Interviewer: The target is a DUF4276 family protein from unclassified Planctomycetota.

Target sequence: MNRVRVLVEGQTEESFVNKVIAPHLTNRGVHIYPILLRGRGGSFRYQRARKEIGNSLKEDRGLFCTTLVDFYGMPTDWPGRSQANSHSDTGEKARVVEQALLADVQQLMGDSFDPVRFIPYVQMHEFEAILFSDPNRLSESLGRRDLSDRFVAIREAFSCPEEINDNEQTAPSKRILAICPDYKKVIDGTVAAGKIGLSSIRDECPHFNEWVCKLEKLGEDS

Starting minibinder: GLDGLSPMQRFDLAVYLYQNGIEFDFNAFNLADYLFGDDDDDDDANDPEVVRAYFLRYIRRLQ

Predicted complex (target, then binder):
């Protein structure tokens, strides 16, 4: 069984990986487990993430490494993050950061490093975007079916959930808070993601689905 | 002990014990570490009744 370490930003993403993604991948011969960047006084600065990626890849030559980090709020010391600001297309923003991450990890690891061992992934524009994959199920999971039309209206304004904006007023989490002020990311976000389910998220989120496909392929080569 | 468990592992154990009707010392689990780990609600994290209310909210949402 191929092992994949995923660097996650926070406890919501840690829970999502363990409760939603890992069961799916285990059935496909892939063991994925998270490393929390912000936990226990950790820093979200790239120096910390770079060190953890390098340590992971050096300690176990059979280990794959991936990321699950939000574009929104990503510090500018992350490779490609400032350059991504010159693009308006969501897919291009993600690719600029992800390609820069891969290039920096290749530089860190040296010429003999097999780049397939590092799979960079940036969640556009933040974790809560995936909750709009099923806005009716989102409202249901919050115990607020009465809010369904409001979440549906947000989803319908965009071609997919990953297109939902990335600024302080319009980020996915801010839109949820504007409708449901008592929303708590760890409690409500993780439960909602589980109830919406991986299949629905993959159907609605092309960039996320591409990431899961890459992870699934690691089990096919065993 | 609980000392070898991460905040998520302690939280998941508390959920399991609660759902199976197994008595446990709620405050010994330090559930605020998980429930408020991603949020900036430090004042609420210090109130055991608030922490218990959020834990029970999570249980209800799982159903």
């Amino acid at each position: 069984m191929n092992r994949v370490r995923v660097l996650v930003e926070g406890q919501t993403e840690e829970s999502f990986v363990n409760k939603v993604i890992a069961p799916h991948l285990t059935n496909r011969g892939v063991h994925i487990y998270p490393i929390l960047l912000r936990g226990r006084g950790g820093s979200f600065r790239y120096q910390r993430a770079r060190k953890e990626i390098g340590n992971s890849l050096k300690e176990d030559r059979g280990l794959f490494c991936t990321t699950l980090v939000d574009f929104y709020g990503m510090p500018t010391d992350w490779p490609g993050r400032s350059q991504a600001n010159s693009h308006s297309d969501t897919g291009e923003k993600a690719r600029v950061v992800e390609q820069a991450l891969l290039a920096d990890v290749q530089q860190l690891m040296g010429d003999s490093f097999d780049p397939v061992r590092f799979i960079p992934y940036v969640q556009m524009h933040e974790f809560e975007a995936i909750l709009f994959s099923d806005p009716n199920r989102l409202s249901e999971s919050l115990g607020r079916r009465d809010l369904s039309d409001r979440f549906v209206a947000i989803r319908e304004a965009f071609s997919c959930p990953e297109e939902i904006n990335d600024n302080e007023q319009t980020a996915p989490s801010k839109r949820i808070l504007a409708i449901c002020p008592d929303y708590k990311k760890v409690i409500d976000g993780t439960v909602a993601a589980g109830k919406i389910g991986l299949s629905s998220i993959r159907d609605e989120c092309p960039h996320f689905n591409e990431w899961v496909c890459k992870l699934e392929k690691l089990g096919e080569d065993s | 002990g609980l000392d070898g468990l991460s905040p998520m592992q302690r939280f998941d154990l508390a959920v399991y014990l609660y759902q199976n009707g197994i008595e446990f010392d709620f405050n010994a689990f330090n559930l605020a570490d998980y429930l408020f780990g991603d949020d900036d609600d430090d004042d609420d994290a210090n109130d055991p009744e608030v922490v218990r209310a959020y834990f029970l909210r999570y249980i209800r949402r799982l159903q």

Designer: All structures and binding effects here are computed predictions, not experimental findings.

Interviewer: The first round substitutes L5E and P7L in the binder. Gain, loss or no change?

Designer: A large predicted loss, so the starting design remains the reference. Loop residue L5 has no lasting target contact, and P7, in helix 1, only grazes the target's Q11. The variant cannot be placed reliably, and those sparse contacts don't explain why.

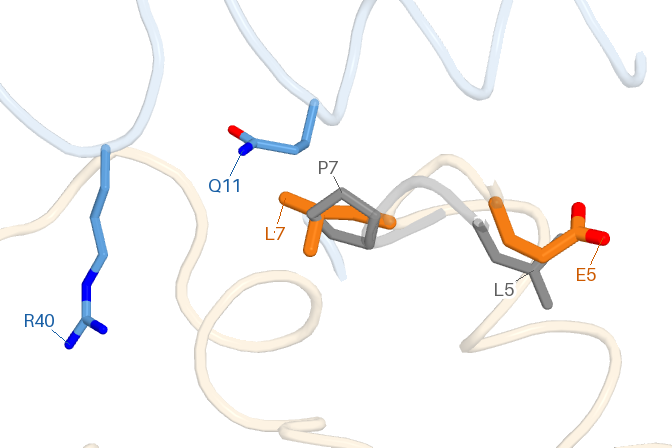
L5E and P7L near target Q11 and R40, with old side chains gray, new ones orange and target residues blue. Throughout, dashed lines are the polar contacts of just the one model drawn; only those that persist from model to model count as bonds in the text.

Interviewer: My colleague thinks P7V with L35E binds more poorly than the reference. Is that true?

Designer: Yes, it is predicted to be weaker, with an uncertain pose. L35, in helix 2, rests against the target's I187, and a charged glutamate probably suits that greasy surface badly. Losing the proline could also contribute.

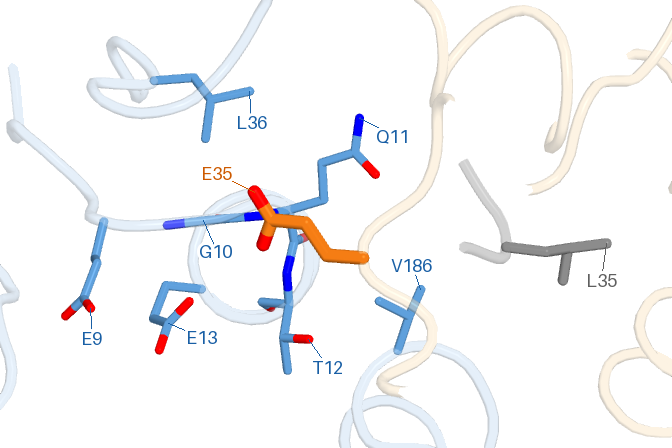
L35E, with the variant laid onto the earlier pose, alongside target Q11, T12 and V186.

Interviewer: Does D12W with D38I bind less or more avidly?

Designer: Far less avidly in the prediction, and no dependable pose emerges. D12, in helix 1, forms a salt bridge with the target's K19. Loop residue D38 hydrogen-bonds to the target's Q11 and T12 backbone and to T12's side chain. Neither hydrophobic replacement can reproduce those interactions.

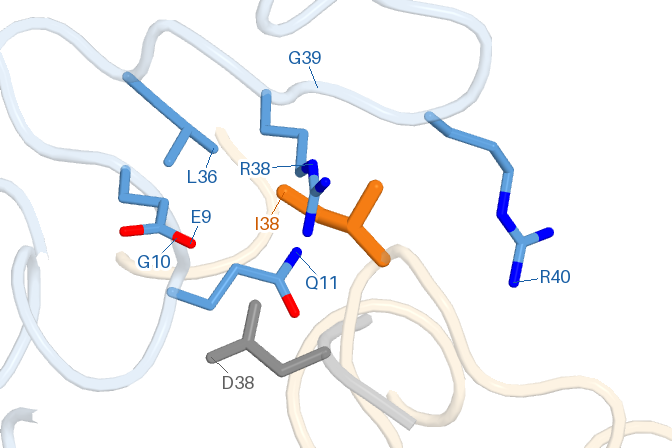
D38I with target G10, Q11 and R38.

Interviewer: Does D33L with Y34A hurt binding?

Designer: Yes, predicted binding falls and the placement becomes doubtful. Both sit in helix 2. D33 merely brushes the target's Q11, whereas Y34 hydrogen-bonds to its S15 and leans on its V186. Alanine has neither hydroxyl nor ring, making it the likelier cause.

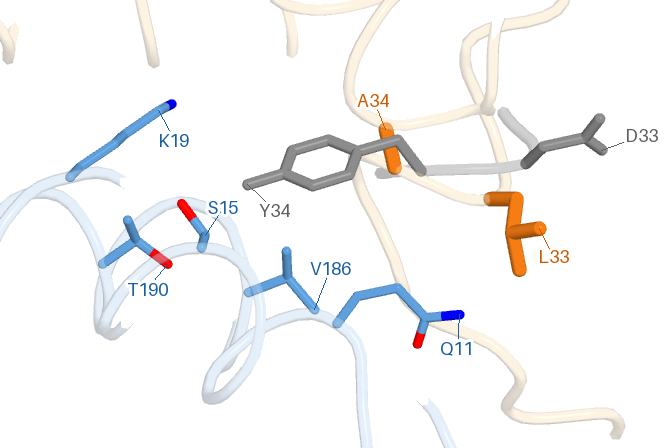
D33L and Y34A with target Q11, S15 and V186.

Interviewer: Gain, loss or no change from M8E with Y54M?

Designer: A predicted gain, and this becomes the reference. In helix 1, M8 lies against the target's E14, S15 and N18. Glutamate adds hydrogen bonds to the latter two, perhaps outweighing repulsion from E14. In helix 3, M54 keeps the tyrosine's contact with target I187 but loses K184. The binder's D38 also slips away from target G10 and Q11.

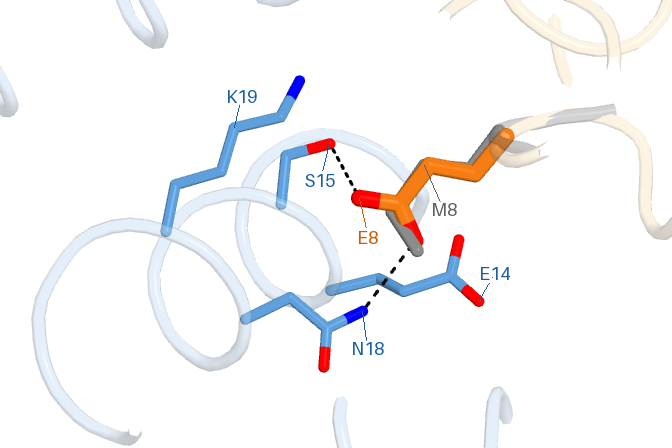
M8E with target E14, S15, N18 and K19.

Interviewer: My colleague expects D38W with R57Y to weaken binding. Do you agree?

Designer: Yes, the predicted drop is large, with no trustworthy pose. D38 lies by the target's R38 and G39 in this reference, while R57, in helix 3, forms a salt bridge with the target's D188 and hydrogen-bonds to its D182 backbone. Removing both charges probably costs electrostatic attraction.

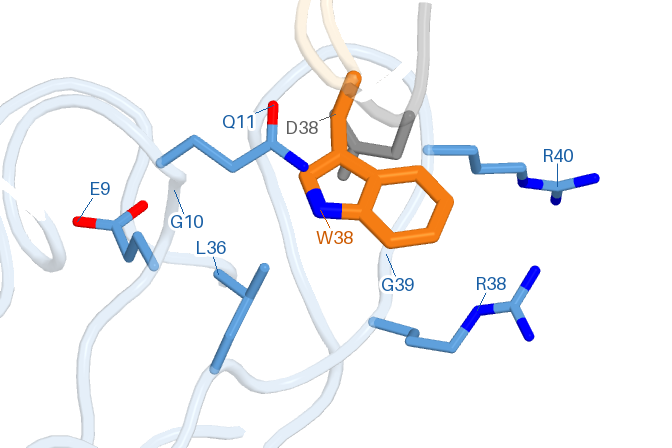
D38W with target Q11, R38 and G39.

Interviewer: Is G37A a less or more avid binder?

Designer: More avid, by prediction, so it carries forward. The loop glycine hardly reaches the target's Q11, while alanine's methyl group settles against it. The binder's D38 also regains its hydrogen bond to that residue's backbone. Alanine is less flexible than glycine and may steady the loop.

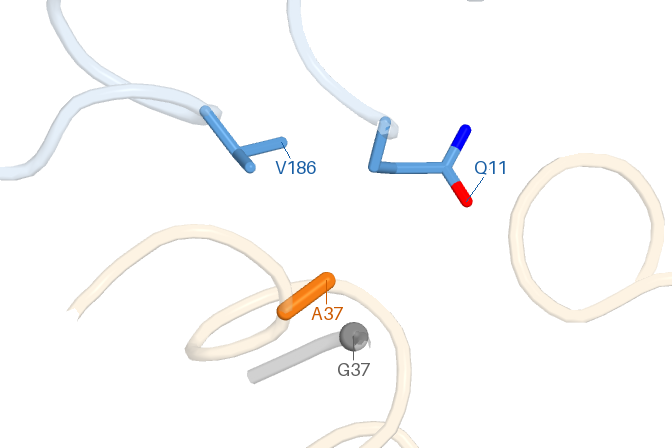
G37A with target Q11 and V186.

Interviewer: Does L35I with D39N hurt?

Designer: No, it is predicted to help, and both substitutions join the reference. I35 still meets the target's I187, and loop residue N39 keeps the aspartate's contacts with target K184 and K185, including a hydrogen bond to K185's backbone. The differences appear nearby: the binder's F11 and Y34 now reach target I187, and Y34 hydrogen-bonds to target K19.

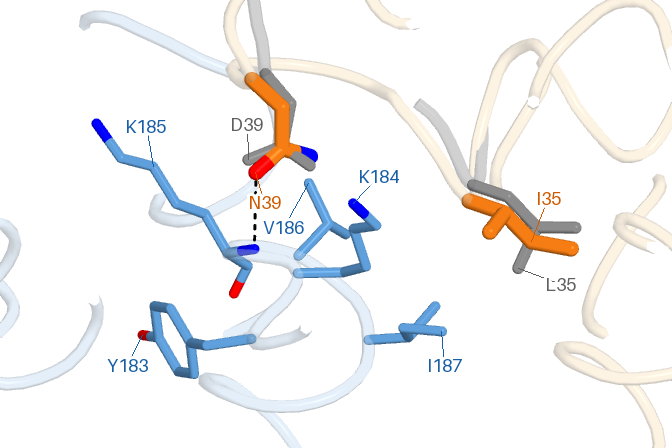
L35I and D39N with target K184, K185 and I187.

Interviewer: Gain, loss or no change from reverting N39D alone?

Designer: Essentially no predicted change, so N39 stays. Either residue makes the same contacts with the target's K184 and K185. That points to L35I as the source of the previous gain, perhaps because isoleucine's branching lets its neighbours fit better.

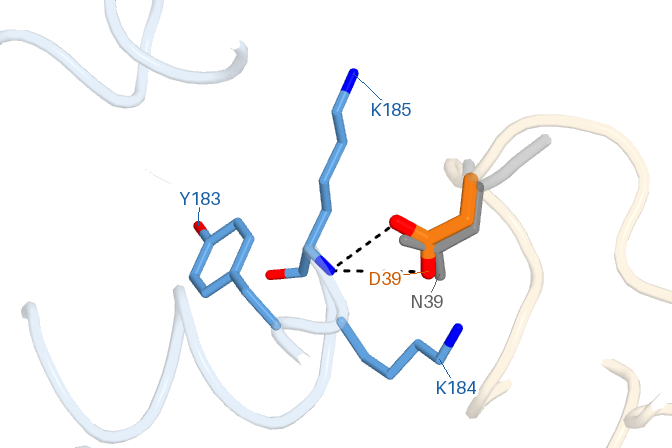
N39D with target Y183, K184 and K185.

Interviewer: Is my colleague right that A28E with M54Y binds more poorly?

Designer: No, it is predicted to bind more strongly and becomes the reference. Loop position 28 makes no steady target contact with either residue. M54 by now touches only the target's K184, while tyrosine's broad ring spans K184 and I187. That plausibly helps, though an indirect effect of E28 remains possible.

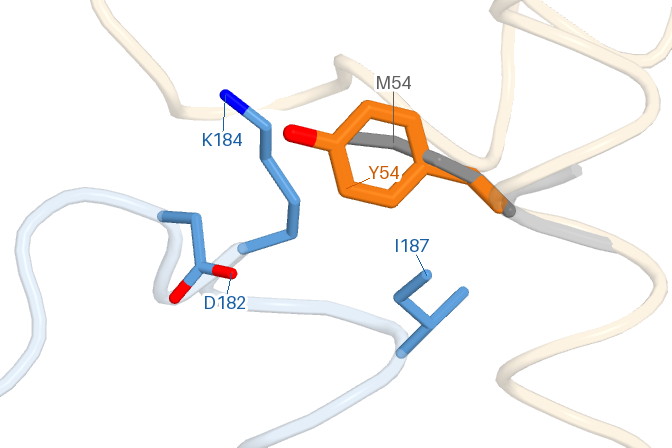
M54Y with target D182, K184 and I187.

Interviewer: Does I35Q with N39D bind less or more avidly?

Designer: Much less avidly, the prediction says. N39D alone was neutral, which implicates the glutamine. It still touches the target's I187, but a polar amide is probably a poor partner for that hydrocarbon side chain. The binder's Y34 and Q63 also lose hydrogen bonds to target K19 and K195, respectively.

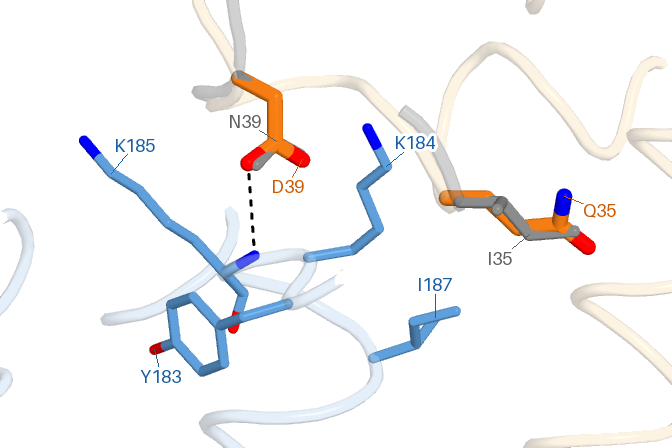
I35Q and N39D with target K184, K185 and I187.

Interviewer: Does I35L with F36Y hurt?

Designer: Yes, predicted binding suffers badly. Both helix 2 positions keep their target partners, I187 for 35 and K184 for 36. Elsewhere, the binder's N39 loses its packing against target K185, and Q63 its bond to target K195. Returning to leucine may undo the earlier gain, and the added hydroxyl may fit poorly, but the contacts don't explain so large a drop.

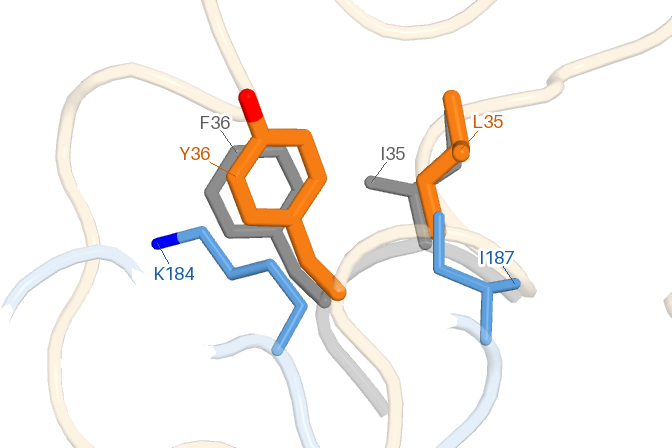
I35L and F36Y with target K184 and I187.

Interviewer: Gain, loss or no change from Y34N with D38Y?

Designer: A large predicted loss. The shorter N34 gives up tyrosine's hydrogen bonds to the target's S15 and K19 and its contact with I187. Y38 abandons the bonds to target Q11 and T12, lying instead against G39 and R40. The binder's A37 and N39 lose contacts too, and a new salt bridge from its D33 to target R40 apparently cannot compensate.

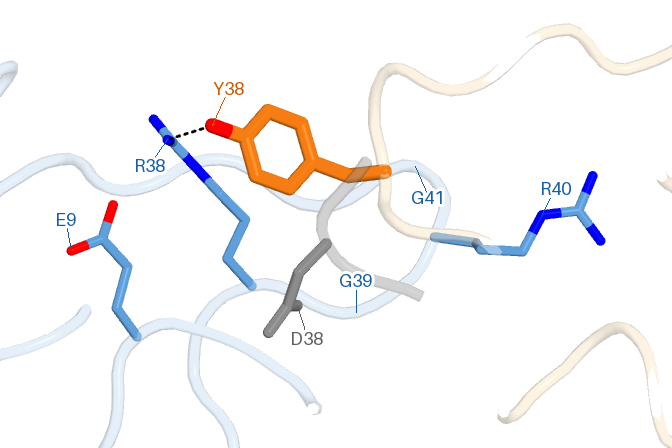
D38Y, with the old binder laid onto the new pose, alongside target R38, G39 and R40.

Interviewer: My colleague suspects L62Y binds more poorly. Does it?

Designer: No, predicted binding is comparable, so L62 stays. This helix 3 leucine only skims the target's V191 and K195. Tyrosine presses against both and hydrogen-bonds to target D188 and the S141 backbone. However, the binder's E8 and Y34 lose their bonds to target K19, and Y54 leaves target I187, so the changes may cancel.

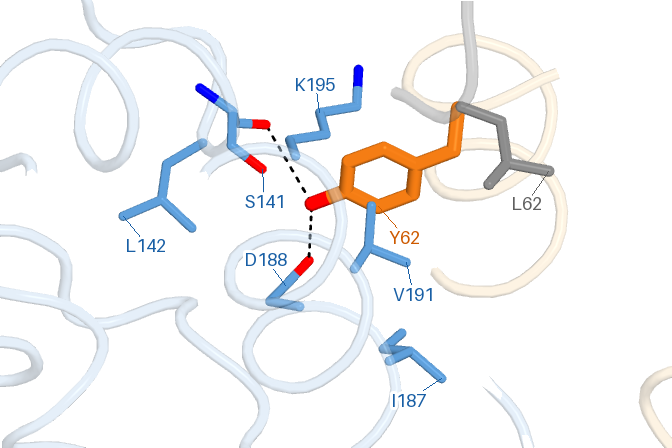
L62Y with target S141, D188, V191 and K195.

Interviewer: Does R61Y with L62D bind less or more avidly?

Designer: Less avidly, as modelled. R61, in helix 3, forms a salt bridge with the target's D188 and a hydrogen bond to its L142 backbone. Tyrosine loses both and rests on target G143. D62 puts a charge against the target's hydrophobic V191, and the binder's E8 loses its salt bridge to target K19. Either substitution could be responsible.

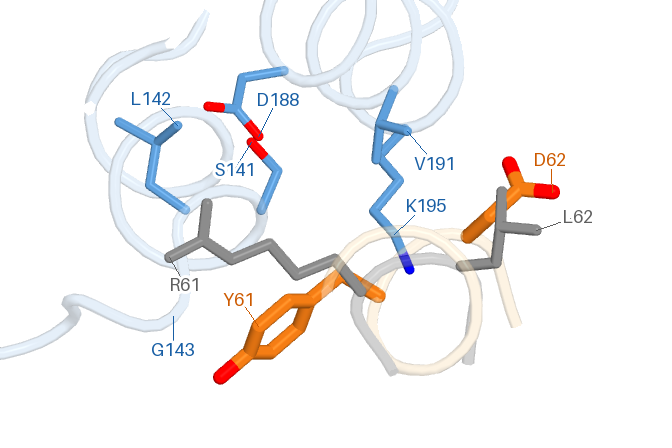
R61Y and L62D with target L142, G143, D188 and V191.

Interviewer: Which design comes out best?

Designer: The reference from round ten, carrying M8E, A28E, L35I, G37A and D39N. It is predicted to bind far better than the start, with a confidently modelled interface.

Final sequence: GLDGLSPEQRFDLAVYLYQNGIEFDFNEFNLADYIFADNDDDDDANDPEVVRAYFLRYIRRLQ

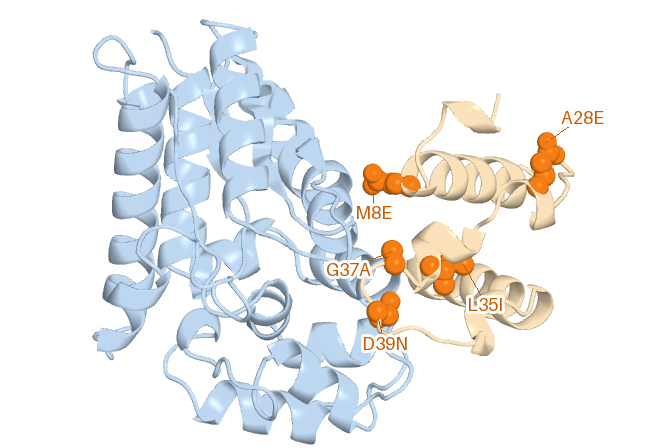
The whole final complex, with the target pale blue, the binder pale orange and side chains that differ from the start as orange spheres.

Interviewer: What does this target want from a binder?

Designer: The predictions favor hydrophobic cover for the target's V186, I187 and V191, supplied by the binder's F11, Y34, I35, Y54 and Y58. Isoleucine looks best of the residues tried at 35.

Around that patch they favor matched polar groups. Binder E8, D12 and Y34 engage the target's S15, N18 and K19 between them, while R57 and R61 pair with its acidic D182 and D188. In the loop, A37 and D38 meet target Q11 and T12, and position 39 accepts asparagine or aspartate.

Avoid polar residues at 35, bulky or hydrophobic ones at 38, shrinking Y34 and removing the arginines, though these warnings rest on paired substitutions. Extra contacts, as at 62, need not improve predicted binding when others are lost.